The target is the chemotaxis protein CheW from Pseudomonadota.

Target sequence: MARKFNLRQFQTDLSRRMQEAALMPAQASRLGFQAAGANWLVSLEEIDEVMPLPEIVAAPGTARWFRGMTNIRGNLYAVTDLSDFLEGNPTQESVDSRLLLVHRKHGINAALIIQRSLGLRQIGQFEKLDGQARWACSGDSYRESGGTQWVEIDLVRLLADPAFLSVEAQ

Starting nanobody sequence: QVQLVESGGGLVRPGGSLRLSCAASGSISGANILGWYRQAPGKQRELVARIVKDGSTNYADSVKGRFTISRDNAKNAVYLQMNSLKPEDTAVYYCNARFQTSTGTAYWGQGTQVTVSS

Co-folded model of the target and the binder:
């Protein structure tokens, strides 16, 4: 019987692999994802998990990029549409869209809507690019051997961005 | 409602030190993240240092090793010790407090001027 691709099983496998990779040196391992028309990398130590989009309860009087709140295993998370926040372009939600949970070490329960997960990346052979950061939350940029460009997200800078702190609608 | 008032700014020569204080009108013991930001003329406000409720800290690369953030919950205050000051550190410094609410509500002080000039 040909093996059928199962999106839910792929995401469960990804979550398990993230837990296993967190026990390894974090220097070369990243999670890849798409948002804001770009390919992003995030260190696994910076996130708790990646999951399918849950129901999100909108909060009246907030900016559009602030999608609202969701309860994940008894913890209330504030949900940001990352593409909308960075570029003013709401994520076009699909079956591939994910919720990226920011690691609780950052002091708040924050989650990001991303266009899709691109899986684990080992960046040891990526070429580090010189260049100016495009977004306030941008870290280092890289080019993969096939030409794909990546930018690291700095979640401390994202969470500290004054624009991110100003959730009231204008 | 929490009001934040910064103090300790002033004029200092390069290589000097200043200690900024931020006094709160309400309790900061419940704040999830306390931070110092700065804004130089013509630039965007940027994070200088943060301290999370569990005591962990983060610093901008430009100030690592020179600046230290601390909190004193009993005095309801947060501090920024600034050593080895450079002209590039010249800015208005703002205190910020974040609480875990539905939106992660943040409160700002009015700022204190730091000027580093030879």
């Amino acid at each position: 019987m040909a093996r059928k691709f199962n999106l839910r099983q792929f995401q469960t496998d990804l979550s398990r692999r993230m837990q296993e990779a967190a026990l390894m040196p974090a220097q070369a391992s990243r999670l890849g994802f798409q948002a804001a028309g770009a390919n992003w990398l995030v260190s696994l130590e910076e996130i708790d998990e990646v999951m399918p989009l849950p129901e999100i309860v909108a909060a009246p009087g907030t900016a559009r990029w602030f999608r609202g709140m969701t309860n994940i295993r008894g913890n209330l998370y504030a949900v940001t549409d990352l593409s909308d926040f960075l570029e003013g372009n709401p994520t076009q939600e699909s079956v591939d869209s994910r919720l990226l949970l920011v690691h609780r070490k950052h002091g708040i329960n924050a989650a990001l809507i991303i266009q899709r997960s691109l899986g684990l990346r080992q960046i040891g052979q990526f070429e580090k690019l010189d260049g100016q950061a495009r977004w306030a939350c941008s870290g280092d940029s890289y080019r993969e051997s096939g030409g794909t460009q990546w930018v690291e997200i700095d979640l401390v800078r994202l969470l500290a961005d004054p624009a991110f702190l100003s959730v009231e609608a204008q | 409602q929490v009001q934040l008032v910064e103090s300790g700014g002033g004029l200092v020569r390069p290589g000097g030190s200043l200690r900024l204080s931020c006094a709160a009108s309400g309790s900061i013991s419940g704040a999830n993240i306390l931070g110092w930001y700065r804004q130089a003329p013509g630039k965007q406000r940027e994070l200088v240092a943060r301290i999370v409720k569990d005591g962990s800290t983060n610093y901008a690369d430009s100030v690592k090793g020179r600046f230290t953030i601390s909190r004193d919950n009993a005095k309801n205050a947060v501090y920024l010790q600034m050593n080895s000051l450079k002209p590039e550190d010249t800015a208005v410094y703002y205190c910020n407090a974040r609480f875990q609410t539905s939106t992660g509500t943040a409160y700002w002080g009015q700022g204190t001027q730091v000027t580093v000039s030879s």

All structures and binding outcomes here are predictions, untested by experiment.

Problem: What does p.Arg50Asn/p.Ser102Arg, in the binder's CDR2 and CDR3, do to the starting design?

Solution: The pair is predicted to be strongly deleterious, so the start remains the incumbent. Arg50 hydrogen-bonds to target His106 and lies against Val156, while Ser102 only grazes target Phe66 and Met69. The variant cannot be placed reliably, and neither replacement can be blamed alone.

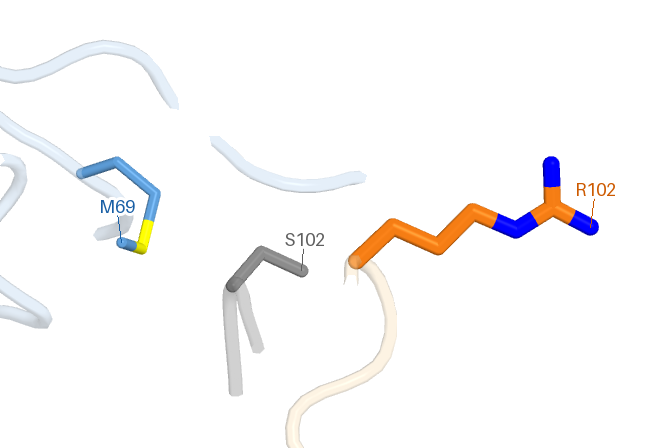
Replacement p.Ser102Arg near target Met69, overlaid on the earlier pose, with the old side chain gray, the new one orange and the target blue. Throughout, dashed lines are the polar contacts of just the one model drawn; the description keeps to bonds found in a majority of the models.

Problem: How does p.Ile33Tyr fare in CDR1?

Solution: This design is expected to be a much weaker binder. Ile33 makes a hydrophobic contact with target Ile108; with tyrosine, no dependable binding mode emerges. Its polar hydroxyl may suit these surroundings poorly.

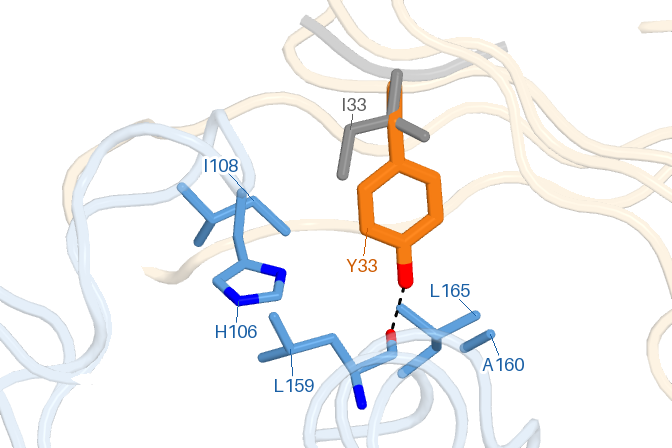
Replacement p.Ile33Tyr among target His106, Ile108, Leu159 and Leu165.

Problem: What follows from p.Asn96Glu/p.Arg98Tyr in CDR3?

Solution: A much weaker binder is expected. Asn96 brushes target Leu165, while Arg98 rests on target Ile108 and Leu165 and hydrogen-bonds to the Leu159 backbone. The new pose is uncertain. Losing that bond or adding an acid beside hydrophobic residues could each contribute.

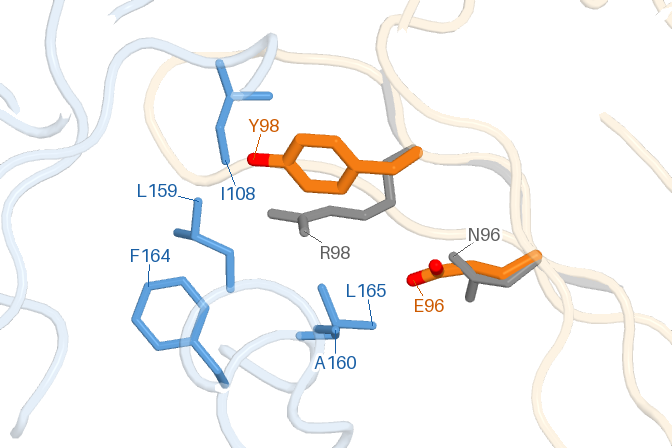
Replacements p.Asn96Glu/p.Arg98Tyr, overlaid on the earlier pose, with target Ile108, Leu159 and Leu165.

Problem: What about p.Gln100Tyr/p.Thr103Met, further along CDR3?

Solution: Together they are predicted to be highly deleterious. Gln100 sits against target Ile108 and Asn109, and Thr103 skims target Thr62, Phe66 and Val167. The larger side chains may not fit, but without a trustworthy pose the cause stays open.

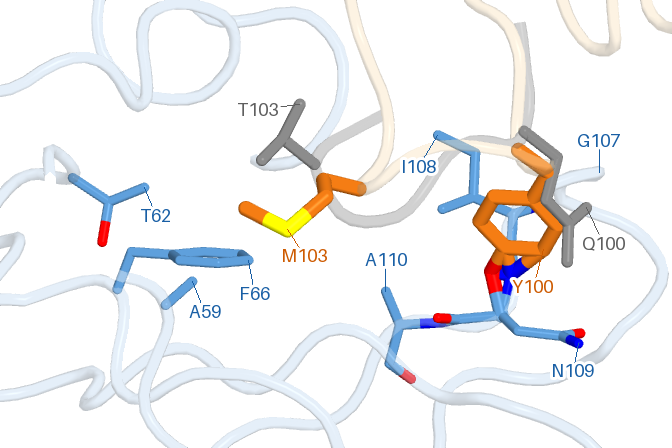
Replacements p.Gln100Tyr/p.Thr103Met with target Thr62, Phe66, Ile108 and Asn109.

Problem: How does p.Val52Gly/p.Arg98Pro, in CDR2 and CDR3, compare with the incumbent?

Solution: It is expected to be a far weaker binder, with no reliable placement. Glycine removes a side chain lightly touching target Lys105, His106 and Gly107. Proline cannot supply Arg98's hydrogen bond and may distort the backbone, although the two replacements' effects cannot be separated.

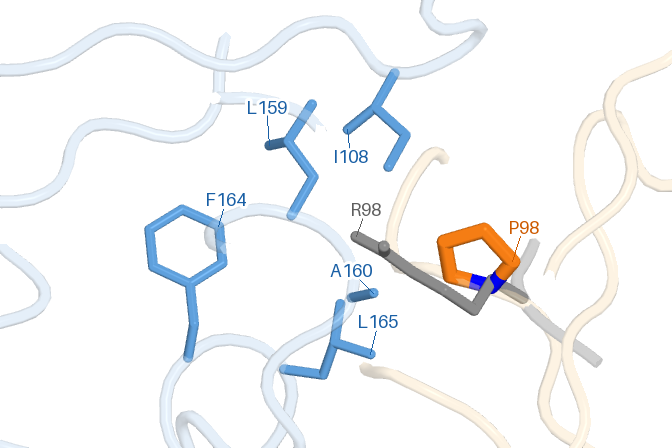
Replacement p.Arg98Pro beside target Ile108, Leu159 and Leu165.

Problem: What is the effect of p.Val52Leu in CDR2?

Solution: It is predicted to be deleterious. Leucine presses against target His106, where valine only skirts Lys105 through Gly107. Closer contact brings no benefit here, and the contacts do not explain the decline.

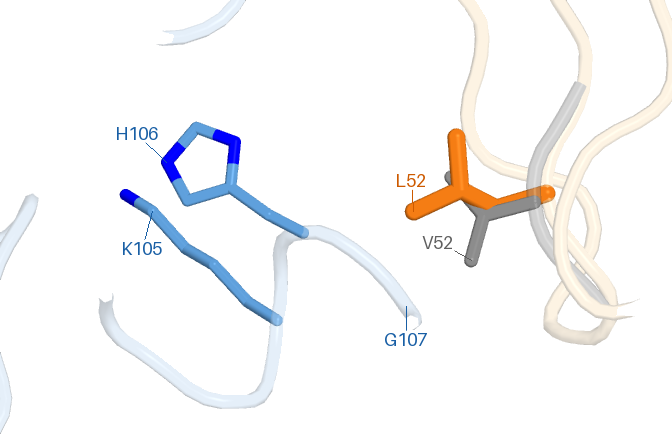
Replacement p.Val52Leu beside target Lys105, His106 and Gly107.

Problem: What happens with p.Arg50Lys in CDR2?

Solution: The result is expected to be a much weaker binder. Lysine keeps the positive charge, yet the design finds no convincing pose. This suggests that arginine's reach and flat guanidinium group matter for bonding to target His106 while covering Val156.

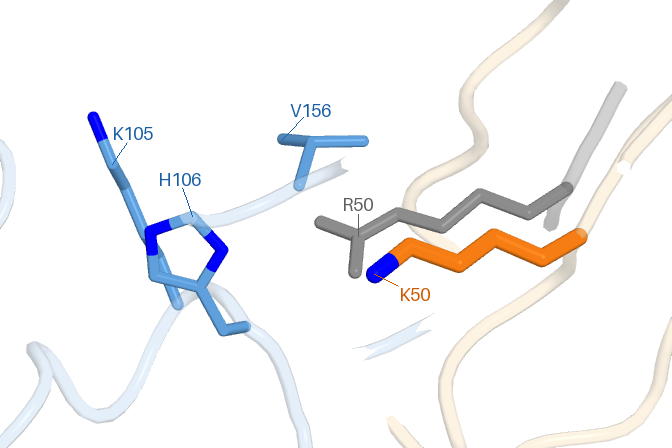
Replacement p.Arg50Lys with target Lys105, His106 and Val156.

Problem: Where does p.Arg98Val/p.Ser102Lys in CDR3 leave the design?

Solution: It is expected to be a stronger binder and becomes the incumbent. Val98 keeps contact with target Leu165 but gives up Ile108 and the Leu159 hydrogen bond. Lys102 grazes target Met69 and Leu76, and binder Trp108 loses target Leu165. These contacts do not explain the gain. Removing a charge from a hydrophobic patch may help, but neither replacement is tested alone.

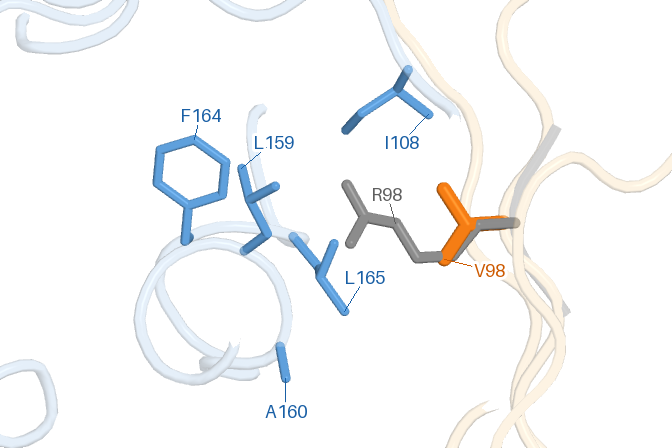
Replacement p.Arg98Val facing target Ile108, Leu159 and Leu165.

Problem: What does p.Lys102Pro in CDR3 do to this incumbent?

Solution: Proline is predicted to be beneficial and is carried forward with Val98. Like lysine, it only brushes target Met69 and Leu76, so the contacts offer no explanation. It may stiffen the loop, or spare these nonpolar residues a charged neighbour.

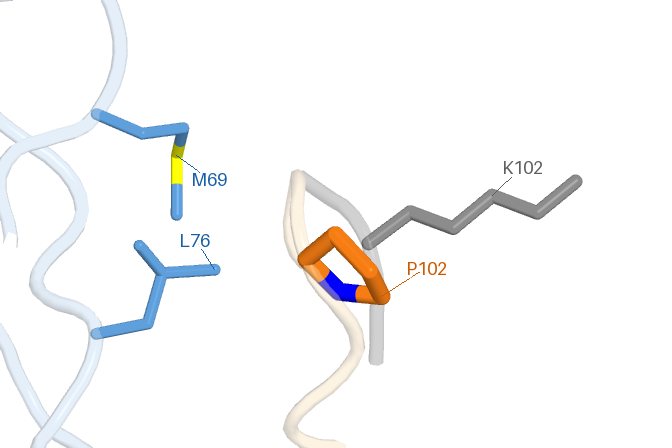
Replacement p.Lys102Pro near target Met69 and Leu76.

Problem: How does the design respond to p.Asn58Phe in CDR2?

Solution: The replacement is predicted to be strongly deleterious. Both side chains meet target Val156, but the binder's framework Tyr37 loses target Pro162. The bulky ring may shift how the nanobody sits.

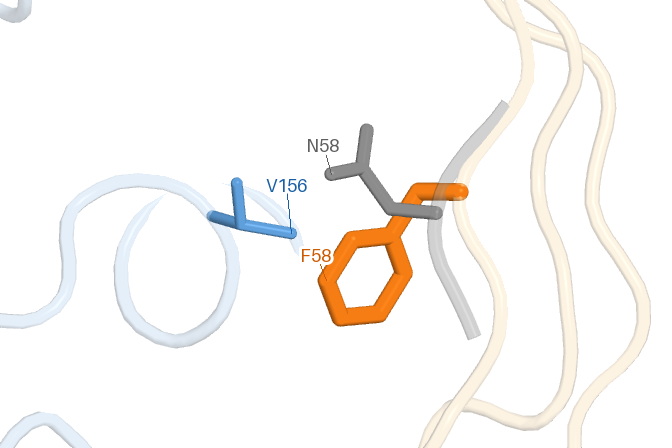
Replacement p.Asn58Phe beside target Val156.

Problem: What comes of p.Thr103Val in CDR3?

Solution: It is predicted to be neutral, and Thr103 stays. Swapping a hydroxyl for a methyl turns glancing contacts with target Phe66 and Val167 into closer packing. The chemistry suits those nonpolar residues but apparently adds little.

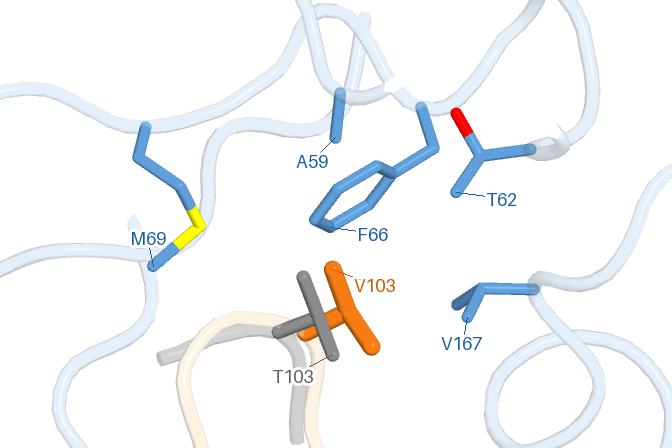
Replacement p.Thr103Val among target Ala59, Phe66, Met69 and Val167.

Problem: How does p.Arg50Gln/p.Pro102Met, in CDR2 and CDR3, fare?

Solution: A far weaker binder is expected. Gln50 loses the hydrogen bond to target His106 and scarcely reaches Val156 and Ala160. Met102 skims target Phe66 and Met69, and binder Ala106 loses target Leu165. The earlier lysine result points to losing Arg50 as a likely cause, though removing proline may contribute.

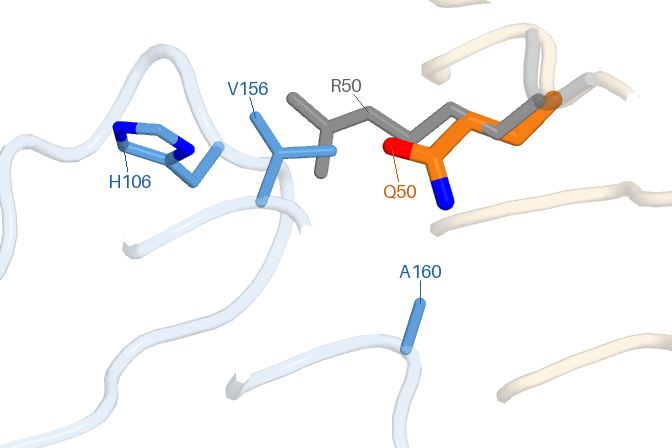
Replacement p.Arg50Gln with target His106, Val156 and Ala160.

Problem: What does p.Ala106Glu do in the binder's CDR3?

Solution: Glutamate is predicted to be highly deleterious. It still contacts target Leu165, and binder Thr103 gains target Val167, but framework Tyr37 and Arg45 both lose target Pro162. A longer, charged side chain against leucine may unseat the neighbouring framework.

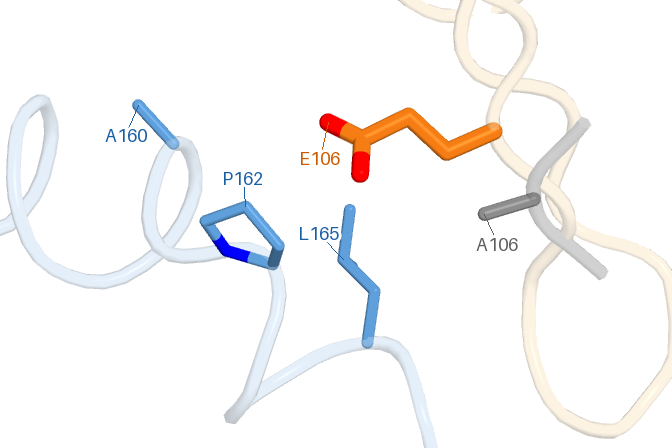
Replacement p.Ala106Glu near target Ala160, Pro162 and Leu165.

Problem: What is the outcome of p.Val98Phe in CDR3?

Solution: This design is expected to be a stronger binder and takes over as the incumbent. Valine contacts only target Leu165, whereas phenylalanine spans Ile108 and Leu165, plausibly restoring arginine's reach without its charge. Binder Pro102 also settles against target Met69 and Leu76, and binder Thr103 against target Phe66.

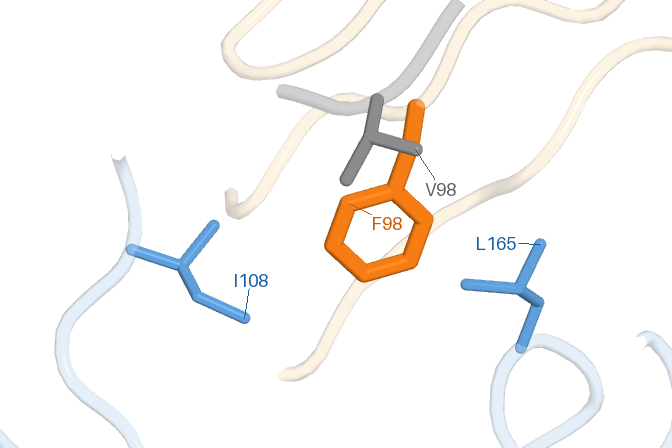
Replacement p.Val98Phe with target Ile108 and Leu165.

Problem: What changes with p.Ile33Phe in CDR1?

Solution: The replacement is predicted to be neutral, so Ile33 remains. The ring keeps target Ile108 and adds Leu159 and Leu165, but binder Arg50 loses target His106 and Val156, so gains and losses may cancel. Tyrosine's poorer showing could reflect its hydroxyl or the different CDR3 it accompanies.

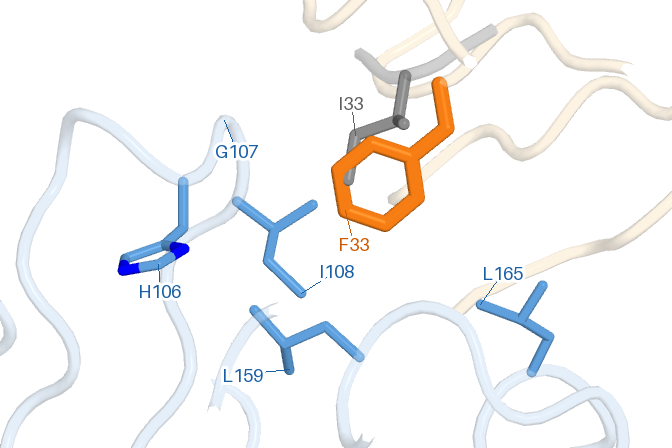
Replacement p.Ile33Phe among target His106, Ile108, Leu159 and Leu165.

The best design overall carries p.Arg98Phe/p.Ser102Pro and is expected to be a much stronger binder than the start.

Final sequence: QVQLVESGGGLVRPGGSLRLSCAASGSISGANILGWYRQAPGKQRELVARIVKDGSTNYADSVKGRFTISRDNAKNAVYLQMNSLKPEDTAVYYCNAFFQTPTGTAYWGQGTQVTVSS

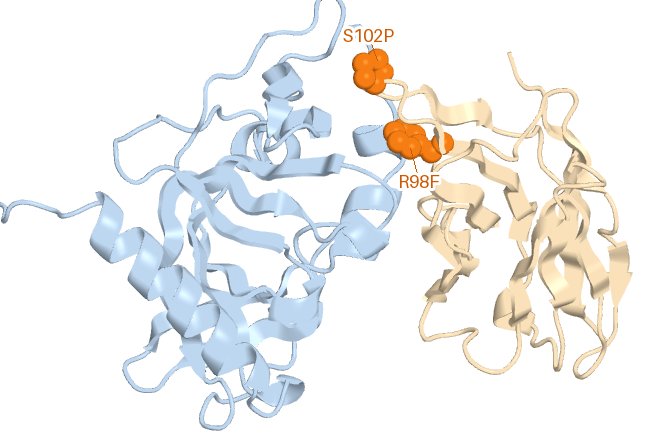
The whole final complex, with CheW pale blue, the binder pale orange and the side chains of p.Arg98Phe/p.Ser102Pro as orange spheres.

The predictions favor a binder that covers CheW's hydrophobic Ile108 and Leu165, with phenylalanine at position 98 supported by nonpolar Ile33 and small Ala106. They also favor proline at binder position 102, beside target Met69 and Leu76, and arginine at 50, engaging target His106 and Val156. Binder Asn32, Tyr37 and Gln100 add modelled hydrogen bonds to the backbones of target Gly107, Ala160 and Asn109, respectively, while framework Leu47 and Trp108 cover target Ala160 and Pro162.

On the binder, the predictions disfavor replacing Arg50, even with lysine, and introducing tyrosine at 33, leucine at 52, phenylalanine at 58 or glutamate at 106. Extra packing alone is not enough: it appears most useful on the central hydrophobic patch, provided Arg50 keeps its hold.